# Mutating a nanobody against nucleoside diphosphate kinase

The target was a bacterial nucleoside diphosphate kinase: MERTLFLIKPDAVSKKIAGKIIDILEKNDLHIAEMKMLRLDTETAEKFYKEHKNKKFYHKLIKYVTSGPIIAMVLEGEDAIKRARKIIGSTDPKKAEPGTIRNLFGTDRTYNAVHASDSPESAEYEINIIFNNNENN

The starting nanobody, numbered sequentially along its chain, was: EVQLVESGGGLVQPGGSLTLSCAASGFAFKDYLNAWYRQAPGKKRELVAFILPDGFTYYMDSVKGRFTISRDNAKNSVYLQMNSLRAEDTAVYYCAALNFGPLKASWGQGTLVTVSS

Modelled complex:
Amino acid sequence: MERTLFLIKPDAVSKKIAGKIIDILEKNDLHIAEMKMLRLDTETAEKFYKEHKNKKFYHKLIKYVTSGPIIAMVLEGEDAIKRARKIIGSTDPKKAEPGTIRNLFGTDRTYNAVHASDSPESAEYEINIIFNNNENN
Amino acid sequence: EVQLVESGGGLVQPGGSLTLSCAASGFAFKDYLNAWYRQAPGKKRELVAFILPDGFTYYMDSVKGRFTISRDNAKNSVYLQMNSLRAEDTAVYYCAALNFGPLKASWGQGTLVTVSS
């Protein structure tokens, strides 16, 4: 079964819609293999978003994702990476297809409610950072 | 197969009110997310409000406090009560029914709302 990393971001948590998002994932036959609530520190967030380090929006993104609790999940399923990406929609909520999580619950490109891994390589990296990042370093 | 028909659009003065209605057929209405989107001339279609089967509602910031979305499962209908209307609310309003598994949107034909003095 393919695995992907899924985050419910701070604004979505604060809007009390995490349960609605989880319901959508399960209705689309994505199995939740692991789940935790955590607050990312800046160092971990910078590792997570390393590919965006040179983007104009990078500082805003780091400040956002560290601004409150997140819910992190490992999702499993056939073609889970592609299916999770389709369910959440485009990064910009105003361009995301109607009915996607970002279209419904997101505000803008930064405050876009959720994250899902975009490749098998990213999924492995992101899962390790969130779920396997411990004192073993 | 899924049909949505909007009504209630028209010309109204600033500060006025309108109620939009959306009648639905051809599906299990009670299990869908229902939404109102709008599209002003030269603008992209934008989400205005939605209501979930369990009664959870969402409103875009510019209409919060002025608009109320509701649903009547017995009549398979969704309503948008629009109060304190402003010129910037002028748009074609579209009713949508959204299924989450599989993800699919169905649309009505739209109803025009014009807010003009």

All structures and outcomes described here were computed predictions, and none was verified by measurement.

Step 1. L33K replaced a leucine in the binder's CDR1 that rested against target L104. The variant was compared with the reference, the best design so far and at this point the starting nanobody, and its predicted binding was judged far worse. It could not be placed on the target with confidence, probably because a charged lysine suited this hydrophobic contact poorly.

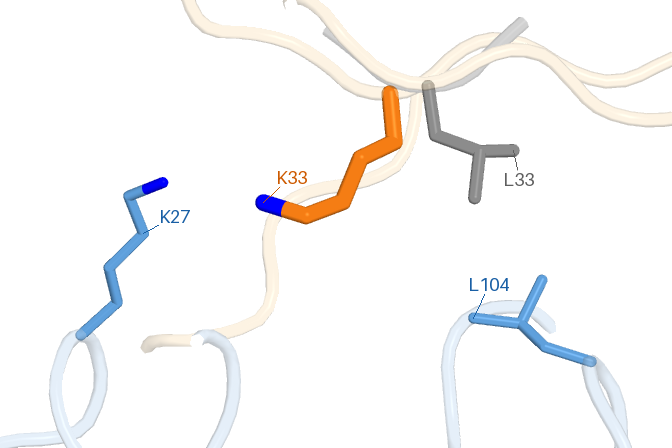
L33K is shown near target K27 and L104, with the old side chain in gray, the new one in orange and target residues in blue. Only one of the repeated predictions is pictured each time, with dashes for its possible hydrogen bonds; some don't hold up in repeat predictions, and the text doesn't count them.

Step 2. F56Q exchanged a CDR2 phenylalanine that lay against target I17. The binder bearing it was predicted to perform much like the reference, which was retained. Q56 only grazed target K20, while binder Y37 gained a hydrogen bond to the backbone of target G99. Either the ring contributed little or the new bond offset its loss.

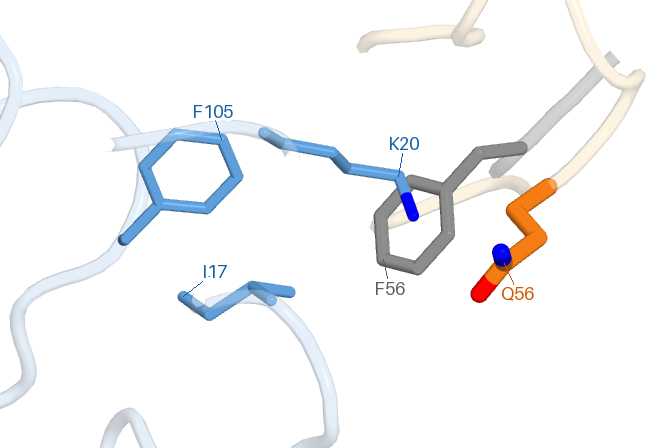
F56Q is shown with target I17, K20 and F105.

Step 3. L98Y put tyrosine in place of a CDR3 leucine that sat against target G99. So mutated, the binder was expected to bind less strongly, and leucine stayed. No reliable arrangement of the complex emerged. Contact with glycine means approaching the target's backbone, where a large, rigid ring may have been hard to fit.

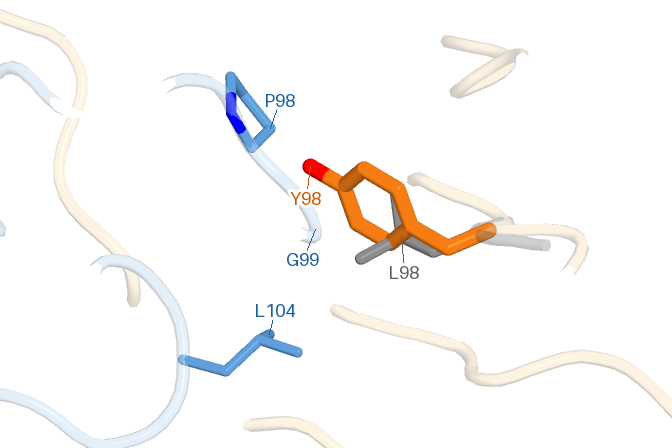
L98Y is shown with target P98, G99 and L104, with the variant laid onto the earlier design's pose.

Step 4. L98H replaced the same leucine, next to target G99, with histidine. Predicted affinity fell sharply, and the binder's placement was uncertain. Histidine is smaller than tyrosine yet fared worse, which suggested that polarity mattered as well as shape.

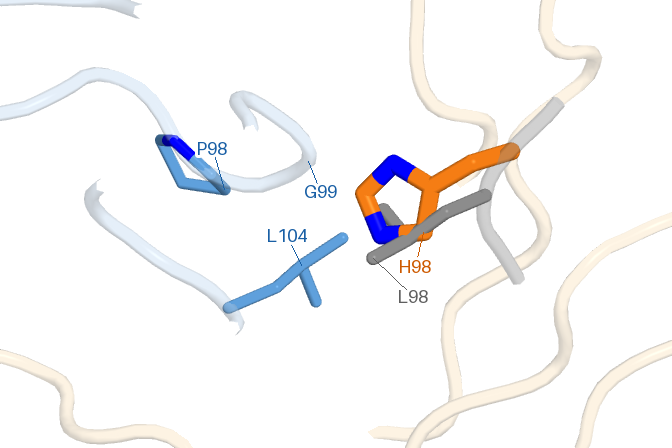
L98H is shown with target P98, G99 and L104.

Step 5. D54Y removed a CDR2 aspartate that formed a salt bridge with target K20. In the prediction, this made for a far worse binder, with no dependable bound structure. Loss of the charge pair was a likely cause, perhaps compounded by tyrosine's bulk.

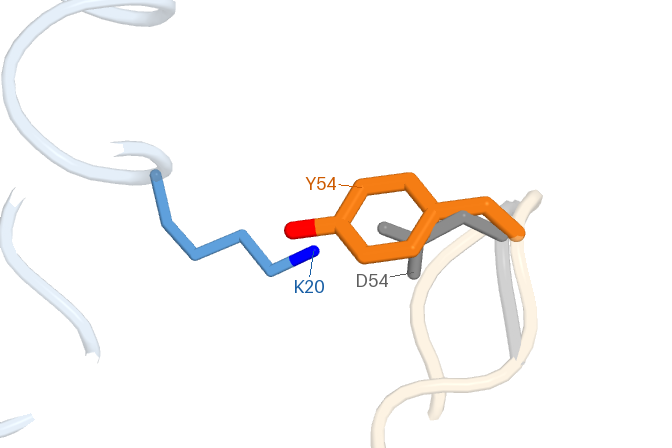
D54Y is shown with target K20, with the variant laid onto the earlier design's pose.

Step 6. G101Q added a side chain where a CDR3 glycine had only brushed target K27 and N28. Set against the reference, the variant's computed binding was about equivalent, and it was not adopted. Q101 lay against both residues and hydrogen-bonded to target D29. Such polar contacts may only have repaid the cost of displacing water and ordering a flexible side chain.

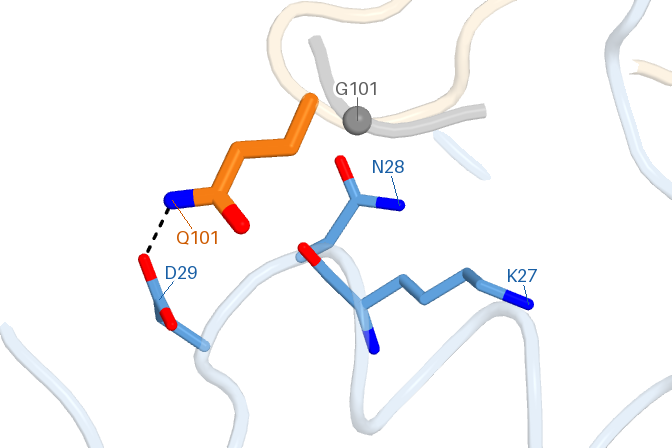
G101Q is shown with target K27, N28 and D29.

Step 7. L98Q substituted glutamine for the binder leucine beside target G99. The resulting binder was predicted to underperform the reference by a wide margin, and it had no well-defined position on the target. Since glutamine has no ring, the likelier problem was a polar amide in a place that favored hydrocarbon.

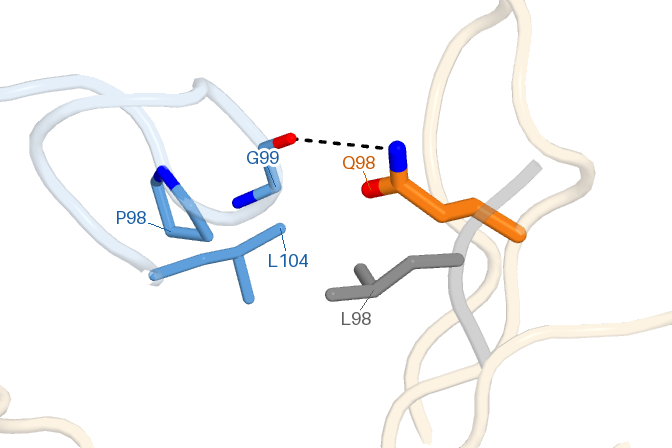
L98Q is shown with target P98, G99 and L104.

Step 8. G101L replaced the binder glycine that lightly touched target K27 and N28. With this mutation, the binder was expected to bind about as strongly, so glycine remained. L101 made fuller contact with both residues, but as with glutamine, extra contact with this polar patch seemed to add little.

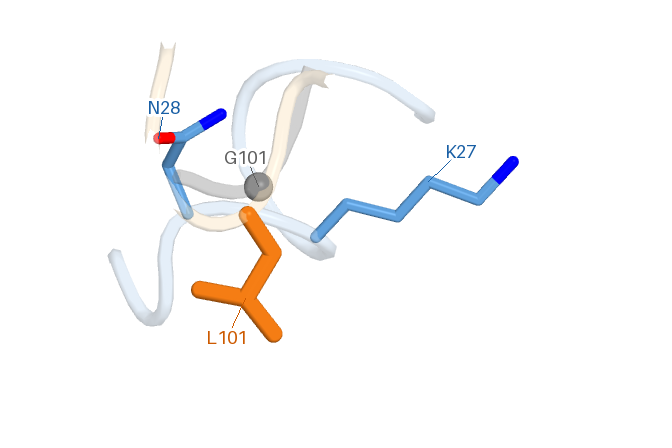
G101L is shown with target K27 and N28.

Step 9. F56V shortened the binder side chain that met target I17. Modelled affinity was essentially unchanged, and the reference stood. V56 made no lasting contact, but binder Y37 gained a hydrogen bond to the backbone of target G99, and binder L103 gained a backbone hydrogen bond to target N28. The ring again appeared dispensable, possibly because of these adjustments.

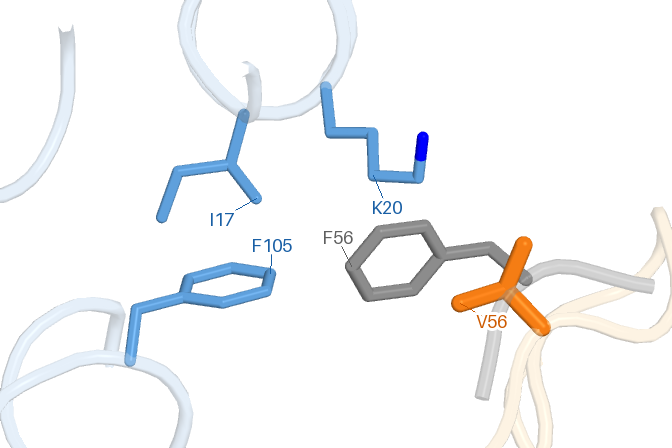
F56V is shown with target I17, K20 and F105.

Step 10. L52N changed a CDR2 leucine that leaned on target K20. The computed result was a much poorer binder, whose contacts could not be assigned reliably. Lysine has a hydrocarbon stem below its charged tip, and a short, polar asparagine was probably a poor partner for that stem.

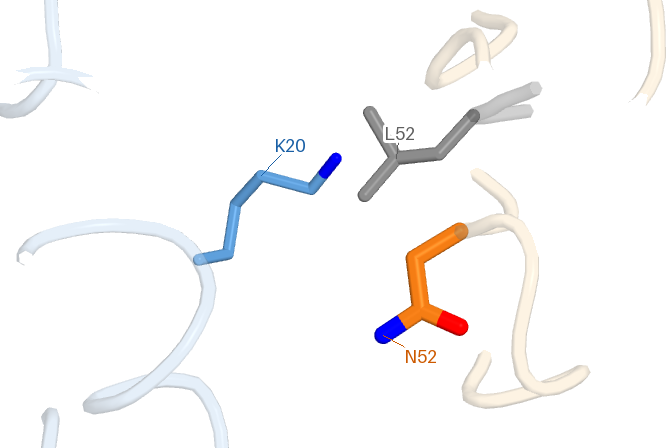
L52N is shown with target K20.

Step 11. L33R placed arginine where the binder's leucine touched target L104. Compared with the reference, predicted binding was judged far worse, and no trustworthy pose was found. Together with L33K, this suggested that the site did not tolerate long, positively charged side chains.

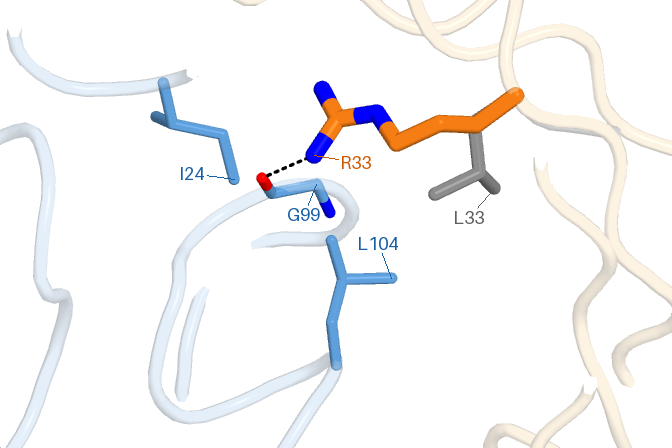
L33R is shown with target I24, G99 and L104.

Step 12. L52M exchanged the binder leucine against target K20 for methionine. The binder bearing it outperformed the reference in the prediction and became the new reference. M52 still lay against K20, so the contacts alone did not explain the gain. Methionine, also nonpolar but unbranched, may have followed the lysine stem more closely.

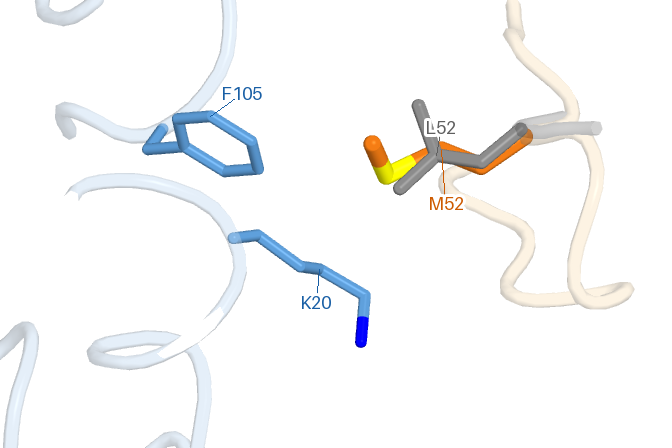
L52M is shown with target K20 and F105.

Step 13. D54N, made in the design carrying L52M, neutralized the aspartate that paired with target K20. This binder was expected to bind less strongly, and aspartate was kept. N54 had no persistent contact with the target, and binder F100 lost a contact with target L104. Because asparagine is nearly the size of aspartate, the result pointed to charge, in agreement with D54Y.

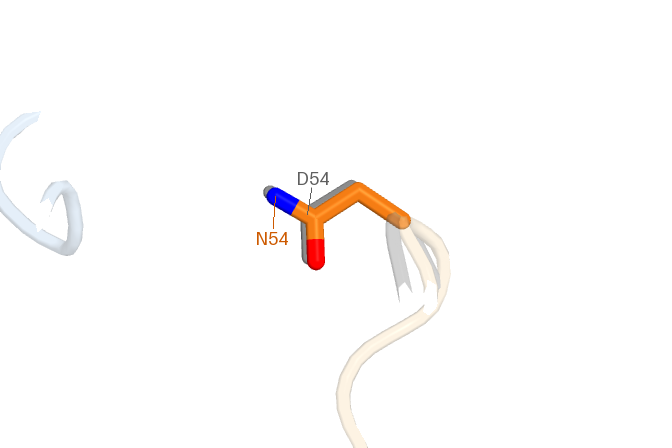
D54N is shown with the old binder laid onto the new pose and no target residue near enough to draw.

Step 14. G101Q was made again, now alongside L52M, at the glycine that skimmed target K27 and N28. Predicted affinity stayed about the same, and the mutation was not carried forward. Q101 made only glancing contact with target K27, N28 and D29, while binder L103 gained a contact with target K86. The earlier hydrogen bond to D29 did not recur, suggesting that it had been marginal.

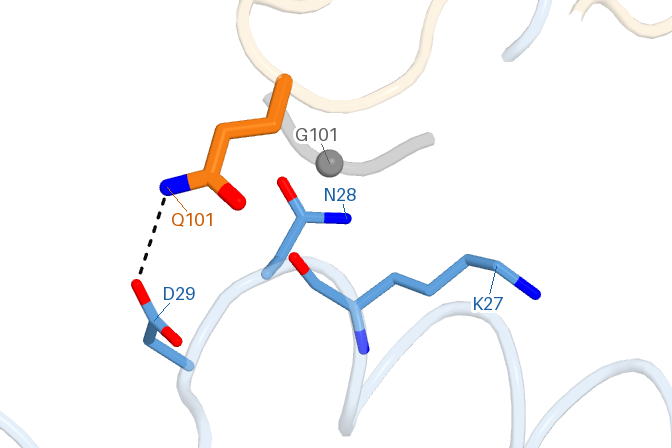
G101Q is shown beside target K27, N28 and D29.

Step 15. Y58M replaced a CDR2 tyrosine that had no consistent contact with the target. It made for a better binder in the prediction and joined L52M in the reference. M58 settled against target F105. Its flexible, nonpolar chain probably reached a hydrophobic surface that the rigid tyrosine had left unused.

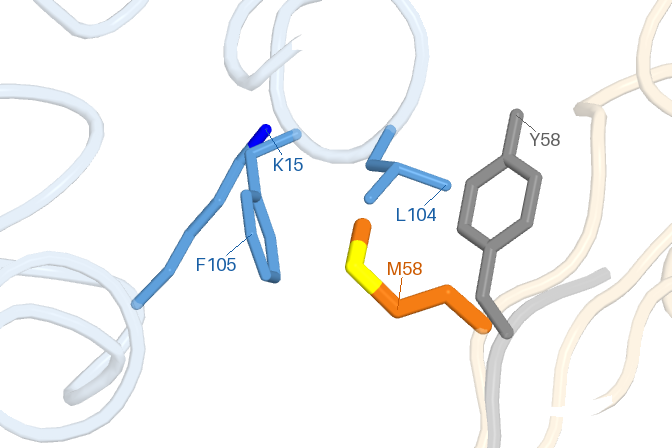
Y58M is shown with target K15, L104 and F105.

Step 16. L98D introduced a negative charge in place of the binder leucine against target G99. Relative to the new reference, computed binding was judged far worse. D98 scarcely reached G99. The shorter side chain gave up nonpolar contact, and its carboxylate was probably costly to shield from water.

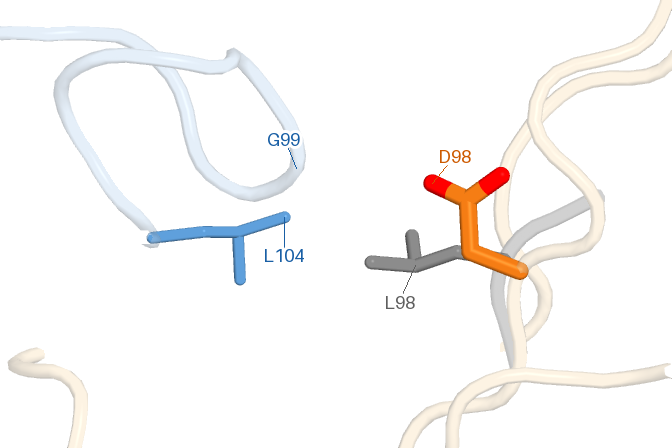
L98D is shown with target G99 and L104.

Step 17. L98N replaced that same leucine at target G99 with aspartate's neutral counterpart. The variant was predicted to underperform the reference, though less severely than L98D, and leucine again stayed. N98 also made only faint contact with G99. Removing the charge apparently eased the penalty without restoring leucine's fit.

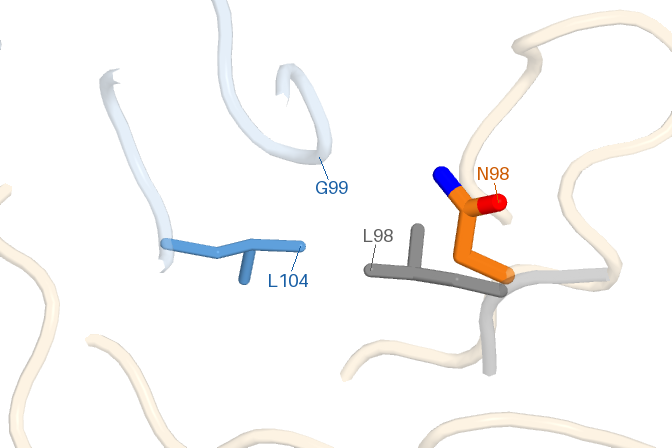
L98N is shown with target G99 and L104.

Step 18. F100L changed a CDR3 phenylalanine that contacted target I24 and K27 and made a backbone hydrogen bond to target N28. So mutated, the binder was expected to bind more strongly, and it became the reference. L100 kept the I24 contact and the hydrogen bond, and traded K27 for target G99 and L104, while binder L98 lost its contact with G99. The smaller leucine seemingly fitted better between the target's hydrophobic residues.

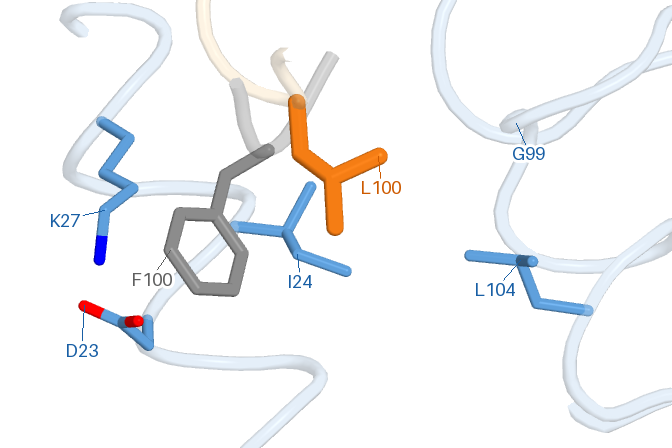
F100L is shown with target D23, I24, K27, G99 and L104.

The best design overall was L52M+Y58M+F100L, which had a confidently modelled interface and was predicted to bind far better than the starting nanobody. Its sequence was: EVQLVESGGGLVQPGGSLTLSCAASGFAFKDYLNAWYRQAPGKKRELVAFIMPDGFTMYMDSVKGRFTISRDNAKNSVYLQMNSLRAEDTAVYYCAALNLGPLKASWGQGTLVTVSS

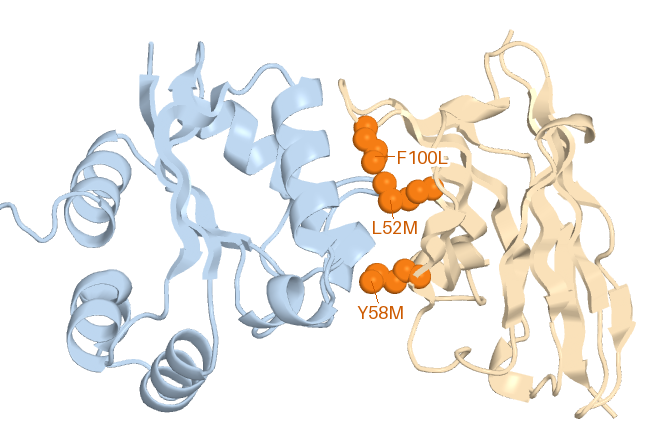
The whole final complex is shown with the target in pale blue, the binder in pale orange and the side chains changed by L52M+Y58M+F100L as orange spheres.

Against this target, the predictions favored a nonpolar binder surface around target L104 and F105. Binder L33, L47, F50 and L100 met L104, while binder F50 and M58 met F105, with M58 also reaching target K15. Each gain came from a nonpolar side chain without a ring: methionine at binder positions 52 and 58, and leucine at 100. Target K20 was best served by two partners, nonpolar M52 and negatively charged D54. Binder Y37, W107 and L103 covered the target loop at P98 and G99, with Y37 also hydrogen-bonding to target N103, although these three binder residues, like L47 and F50, were never varied.

The predictions disfavored positive charge at binder position 33, a short polar residue at 52 and loss of the negative charge at 54. They preferred leucine at 98 to every polar, charged or aromatic replacement tried, though all were tested before F100L altered its contacts. Binder positions 56 and 101 tolerated change without benefit, so added contacts alone were no assurance of better predicted binding.